# Designing a minibinder for Sm D2

Target, small nuclear ribonucleoprotein Sm D2: MSQYASVPKSELDESQIRELEEWEISQGPLSVLQQAVRNNSQVLISLRNNKKLLARVKAFDRHANMVLENVKEMWVETPKGKNAKPVNKDRFISKMFLRGDSVILVLRNAA

Starting binder, 93 residues: SEKEEEKEELIEELKALIEELKELVKNPDKWDRKEALEIINGMIELIEMIGPLAGKGIEVVLIGYPKVDNKEELQEMDKLIIEIIKEILEMLQ

Co-folded model of the target and the binder:
Amino acid sequence: MSQYASVPKSELDESQIRELEEWEISQGPLSVLQQAVRNNSQVLISLRNNKKLLARVKAFDRHANMVLENVKEMWVETPKGKNAKPVNKDRFISKMFLRGDSVILVLRNAA
Amino acid sequence: SEKEEEKEELIEELKALIEELKELVKNPDKWDRKEALEIINGMIELIEMIGPLAGKGIEVVLIGYPKVDNKEELQEMDKLIIEIIKEILEMLQ
């Protein structure tokens, strides 16, 4: 565990900040993204707008901003009308940038 | 089998946590960010325990649970998380 995790970043020098960031990626909550990049594996990303992305992660940063490739964007629409049932929709995006503040959670299937 | 019985016990625990978070969200005067986050982390831990028993190695990380306590936004996020967890549970069954 990084000794700097409980210290405000304003009190850390540049070397200490880099060590903290390396710890967060390797051992903290972003390790799922690191494994996805290293293994070129797909992740399922749940977004705040209730859409999901099934994609390969090319790059990410400590804020969970991501460069994604081969993206299947998935969502549900409910058509207007009496007795309308939800319809699953998707589209393909070859490459996109995803802001980390839109992400709720990330799931990786290692098997 | 013991493996299937263990999986069902964990699923029942997950369902209980889902109901606990639902109740917390329904009572905004009693809602507490720390309690909600503890329940959510518990649900994620159970999913990661159930996964191998269902023959699926899955890893889940919560990204967007901000430290700033905007109560209404977090309560709506709790509702979305409940639905996401239920979908993951369906994948494991």

The site centers on a target strand containing Ile104 through Arg108. The binder's first strand and flanking loops pair with it through backbone hydrogen bonds. The binder's third helix covers target Ile104, Leu105 and Leu107, with salt bridges to target Arg48 and Lys52.

All structures and effects on binding come from computation rather than measurement. Each variant is compared with the reference, the best design so far.

## 1. Position 87

What does Glu87→Arg do in the third helix?

Prediction: The variant ranks lower. Glutamate forms a salt bridge with target Lys52, whereas arginine places a positive charge beside it, probably turning attraction into repulsion.

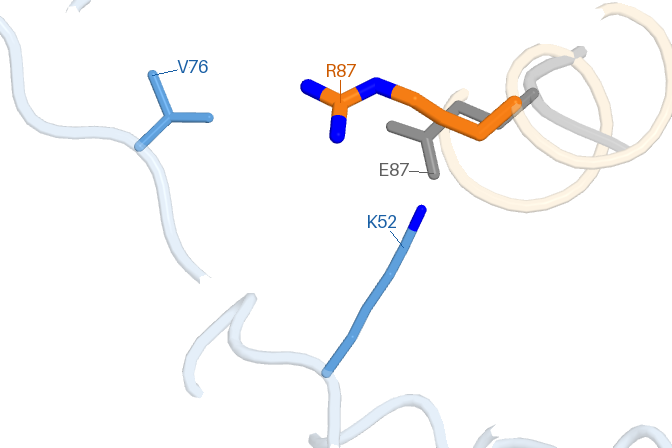
Glu87→Arg near target Lys52 and Val76, with the old side chain gray, the new one orange and target residues blue. Here and below, any dashes link polar atoms that lie close in one sampled model; a bond that most other predictions lack is treated as absent in the text.

## 2. Positions 61 and 62

How do Val61→Ile and Leu62→Tyr fare in the strand?

Prediction: They come out far behind. Residue 61 trades target Pro29 for Leu33 and Val106, while residue 62 leaves target Ile104 for Ala64 and Val103. Binder Ile81 also loses target Ile104. The added bulk may disturb packing, though neither substitution can be blamed alone.

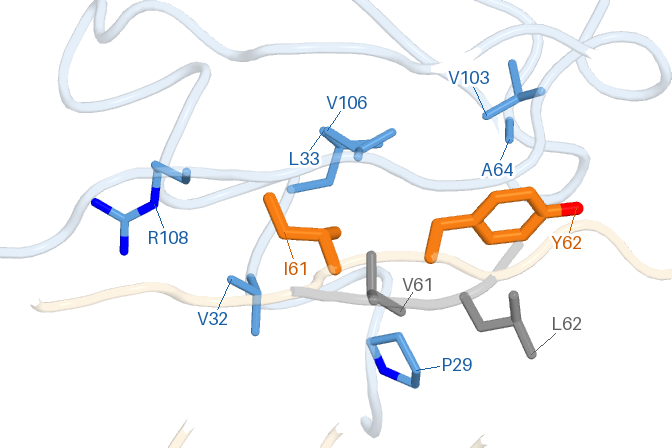
Val61→Ile and Leu62→Tyr among target Pro29, Val32, Leu33, Ala64, Val103 and Val106.

## 3. Positions 63 and 80

What follows from Ile63→Tyr, just past the strand, with Leu80→Phe in the third helix?

Prediction: The pair is computed to be strongly unfavorable. Tyrosine keeps isoleucine's contact with target Val103, reaches Leu30, Ala64 and Val106, and hydrogen-bonds to the Pro29 backbone. Phenylalanine, like leucine, meets target Asn50 and Ile104. Contacts with target Asn109 and Ala111 disappear, but nothing clearly explains so large a drop.

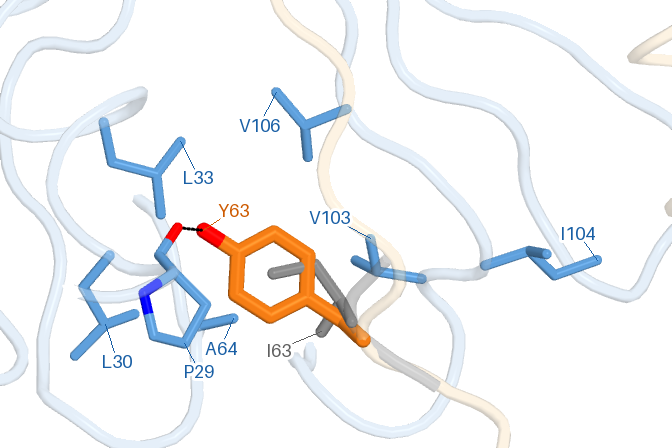
Ile63→Tyr with target Pro29, Leu30, Ala64, Val103 and Val106.

## 4. Positions 58 and 60

How does the strand respond to Ile58→Gln and Val60→Trp?

Prediction: This variant ranks far lower. In the reference, Ile58 rests against target Asn109, and Val60 against target Leu105 and Leu107. The variant cannot be placed reliably, so crowding by tryptophan is only a possible explanation.

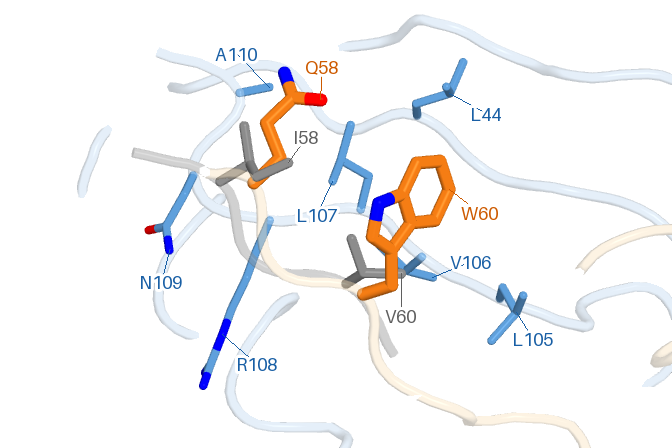
Ile58→Gln and Val60→Trp beside target Leu105, Leu107 and Asn109.

## 5. Positions 63 and 81

What happens with Ile63→Pro in the loop and Ile81→Val in the third helix?

Prediction: Binding is predicted to diminish sharply, and the modelled arrangement is uncertain. Both isoleucines engage target Ile104 in the reference, Ile63 by backbone hydrogen bonding and Ile81 by packing. Proline lacks an amide hydrogen and valine is shorter, so either could contribute.

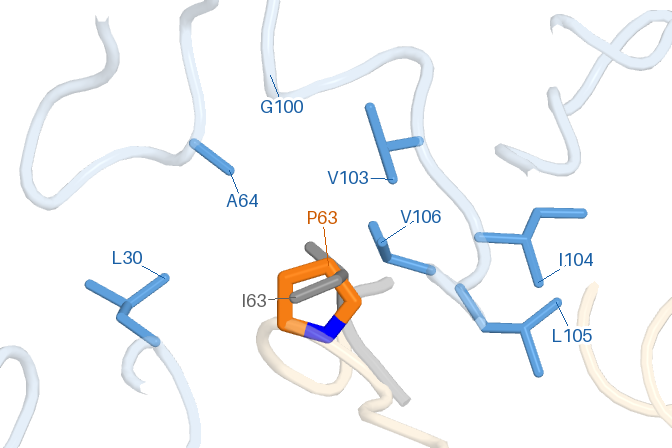
Ile63→Pro near target Val103, Ile104 and Leu105.

## 6. Position 59

Where does the strand substitution Glu59→Gly rank?

Prediction: It is inferior by the score. The backbone hydrogen bond to target Arg108 survives, but the salt bridge goes, and binder Val60 loses target Leu107. These losses, perhaps with glycine's flexibility, seem to outweigh new contacts elsewhere.

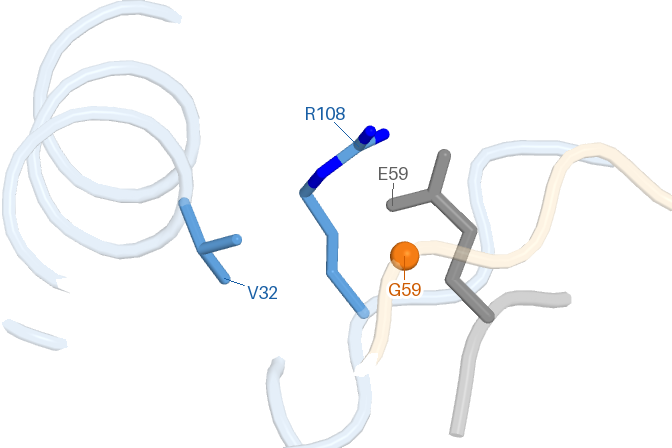
Glu59→Gly with target Val32 and Arg108.

## 7. Position 63

What does Ile63→Tyr do alone?

Prediction: It comes out behind. Tyrosine retains the backbone bond to target Ile104, adds a hydrogen bond to Pro29 and touches more of the target than isoleucine does, so the contacts leave the decline unexplained. The steeper fall of variant 3 suggests that Leu80→Phe adds a penalty there.

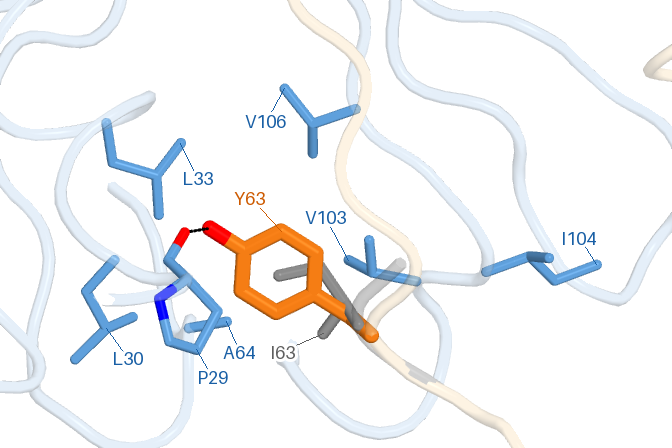
Ile63→Tyr among target Pro29, Leu30, Leu33, Ala64 and Val103.

## 8. Positions 62 and 81

How do Leu62→Met in the strand and Ile81→Trp in the third helix compare with the reference?

Prediction: Together they are computed to be unfavorable. Methionine only grazes target Ile104, which leucine packs against, while tryptophan keeps Ile104 and adds Leu105. Binder Met77 loses target Arg48. Looser packing at these spots may outweigh the gains.

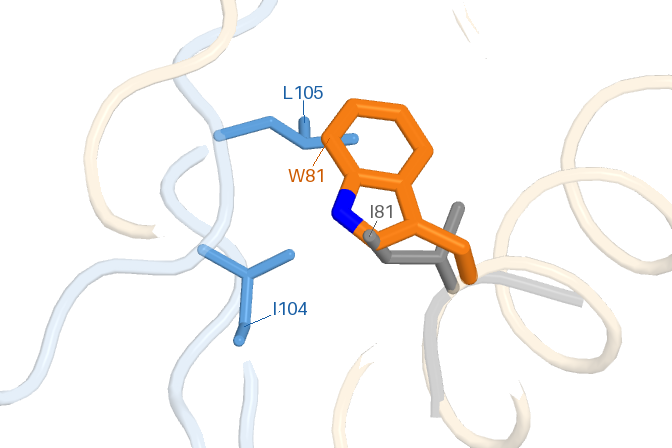
Ile81→Trp by target Ile104 and Leu105, with the old binder superimposed on the new pose.

## 9. Positions 77 and 81

What is the effect of Met77→Trp and Ile81→Leu, a helical turn apart?

Prediction: The variant is far inferior by the score. Residue 77 shifts from target Arg48 to Ile104, and residue 81 retains only a light touch there. Binder Gly64 loses its backbone bond to target Ile104, suggesting that repacking the helix disturbs the strand pairing.

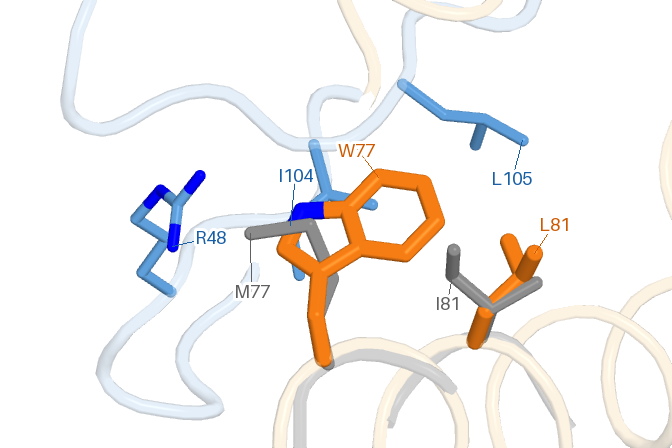
Met77→Trp and Ile81→Leu near target Arg48, Ile104 and Leu105, with the old binder overlaid on the new pose.

## 10. Position 68

How does Val68→Ile fare in the loop after the strand?

Prediction: It ranks higher and becomes the reference. Valine has no consistent target contact, whereas isoleucine brushes target Arg48. Elsewhere, binder Arg33 and Leu37 engage target Ser6, binder Ile58 moves from target Asn109 to Leu107, and a backbone bond to target Ala111 is lost. The benefit may therefore be indirect.

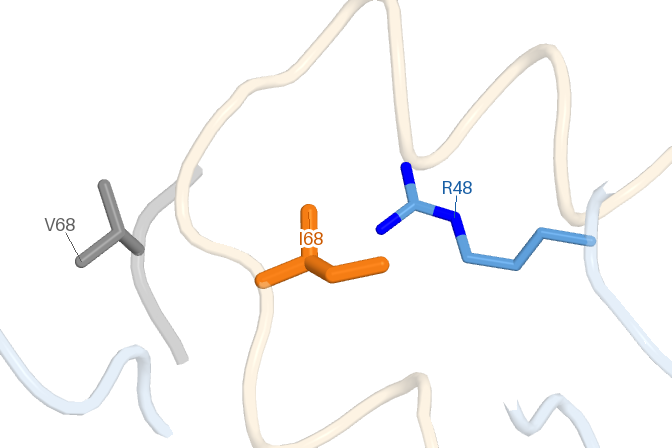
Val68→Ile beside target Arg48, with the old binder aligned to the new pose.

## 11. Positions 63 and 80

With Ile68 carried forward, what do Ile63→Ser and Leu80→Phe do?

Prediction: They rank far lower. In the reference, Ile63 nestles against target Ala64, Val103 and Val106, and Leu80 against target Arg48, Asn50 and Ile104. No dependable complex emerges for the variant. Small, polar serine may leave a hydrophobic patch uncovered, but phenylalanine could share responsibility.

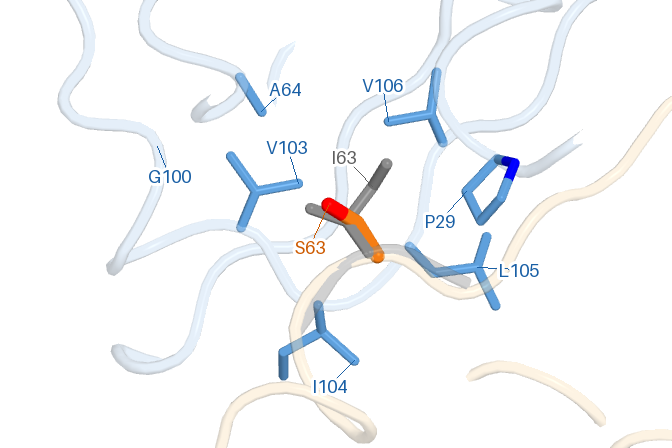
Ile63→Ser with target Ala64, Val103 and Val106.

## 12. Positions 33 and 88

What about Arg33→Tyr in the second helix and Ile88→Val in the third?

Prediction: The pair is predicted to diminish binding greatly. Arginine hydrogen-bonds to the backbone of target Ser6 and lies against Pro8, while tyrosine finds no lasting partner. Valine scarcely reaches target Leu107, which isoleucine covers. Either loss could matter.

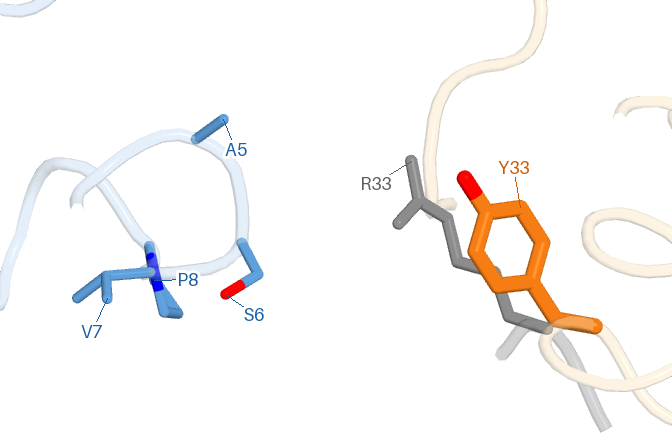
Arg33→Tyr alongside target Ala5, Ser6, Val7 and Pro8.

## 13. Position 61

How does the strand take Val61→Tyr?

Prediction: The variant comes out about level, and the reference stays. Tyrosine preserves the contacts with target Pro29 and Val32 and the backbone bond to Val106, although packing against Val106 lapses. This position appears to tolerate a larger side chain.

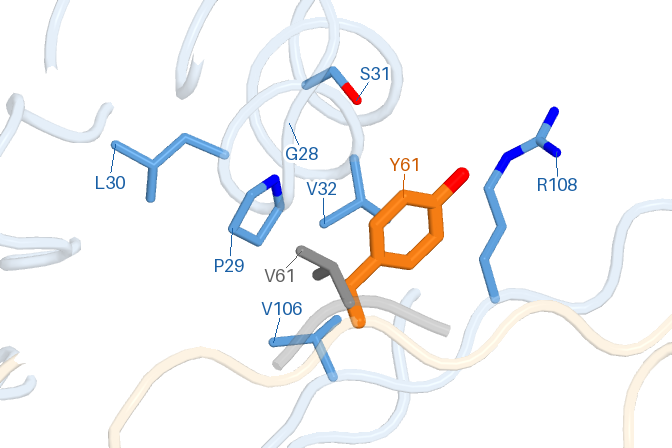
Val61→Tyr near target Pro29, Val32 and Val106.

## 14. Positions 56 and 69

What results from the loop substitutions Lys56→Ile and Asp69→Glu?

Prediction: The ranking is essentially unchanged, and neither is kept. Residue 56, previously without a stable partner, skims target Asn109, while residue 69 loses its hydrogen bond to target Ser10. The effects may be small or may cancel.

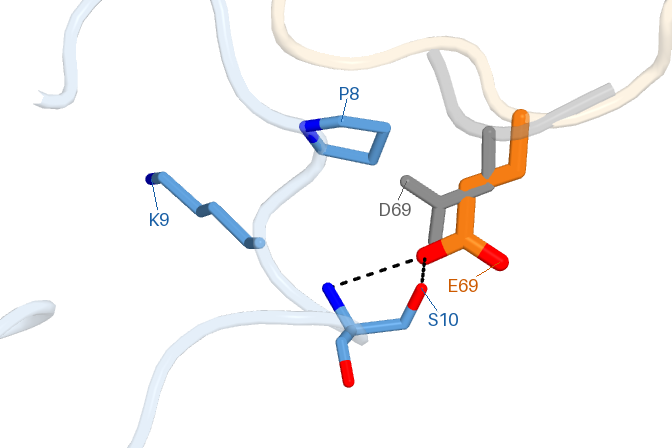
Asp69→Glu with target Pro8, Lys9 and Ser10.

## 15. Positions 60 and 67

Where do Val60→Glu in the strand and Lys67→Tyr in the following loop leave the design?

Prediction: It falls far behind, with no trustworthy placement on the target. In the reference, Val60 sits against target Leu105 and Leu107, and Lys67 hydrogen-bonds to the backbone of target His63. Burying a charge among leucines is plausibly costly, though its effect is not isolated.

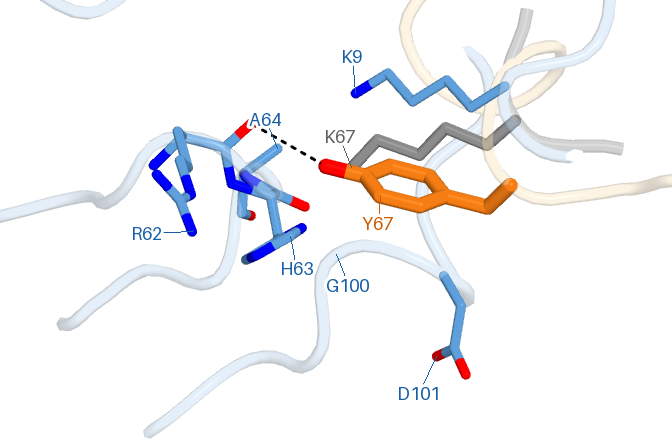
Lys67→Tyr near target Arg62, His63 and Asp101.

## 16. Positions 61 and 80

How do Val61→Ala in the strand and Leu80→Lys in the third helix fare?

Prediction: They are predicted to boost binding, and both are kept. Alanine gives up packing against target Val106 but retains the backbone bond and contacts with Pro29 and Val32. Lysine still lies against target Ile104 and replaces leucine's other packing with hydrogen bonds to Asn50 and the Arg48 backbone. Its hydrocarbon stem and polar tip may suit this boundary, although neither substitution can be credited alone.

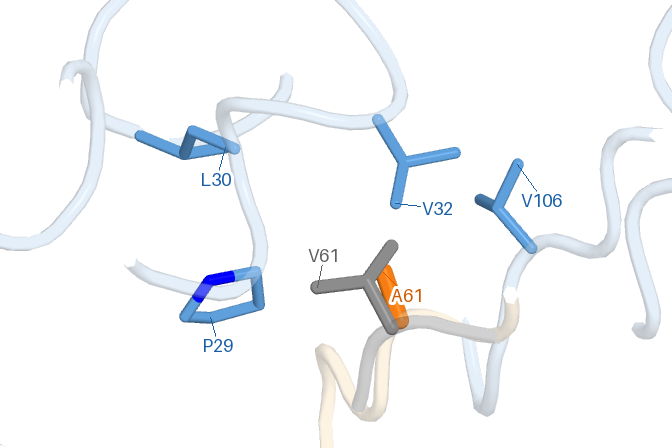
Val61→Ala beside target Pro29, Leu30, Val32 and Val106.

## What Sm D2 wants from a binder

The best design carries Val61→Ala, Val68→Ile and Leu80→Lys. It ranks far higher than the start, and its interface is confidently predicted.

Final binder: SEKEEEKEELIEELKALIEELKELVKNPDKWDRKEALEIINGMIELIEMIGPLAGKGIEVALIGYPKIDNKEELQEMDKKIIEIIKEILEMLQ

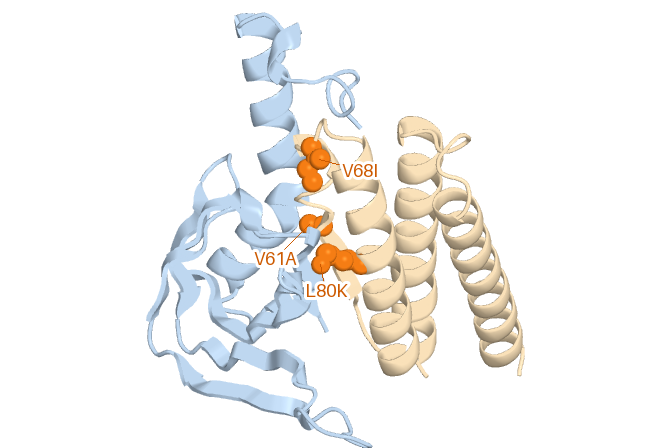
The final complex, with the target pale blue, the binder pale orange and side chains differing from the start as orange spheres.

The predictions favor backbone pairing along target Val103 to Ala110, through binder positions 57, 59, 61, 63 and 64. They favor aliphatic side chains at binder positions 58, 60, 63, 81, 84 and 88, plus Met77, over the target's hydrophobic strand, though the evidence comes mostly from paired substitutions and Ile84 is untested. Binder position 61 accommodates varied sizes, and isoleucine is preferred to valine at 68.

Around this core, the favored design sets binder Glu59, Glu73 (also untested) and Glu87 against target Arg108, Arg48 and Lys52, respectively, while binder Arg33, Lys67 and Lys80 supply hydrogen bonds.

On the binder, the predictions argue against arginine at 87, glycine at 59 and tyrosine at 63. Paired substitutions also caution against charge or bulk at 60, proline or serine at 63, and aromatic rings at 33, 62, 67, 77, 80 or 81, even where they add contacts.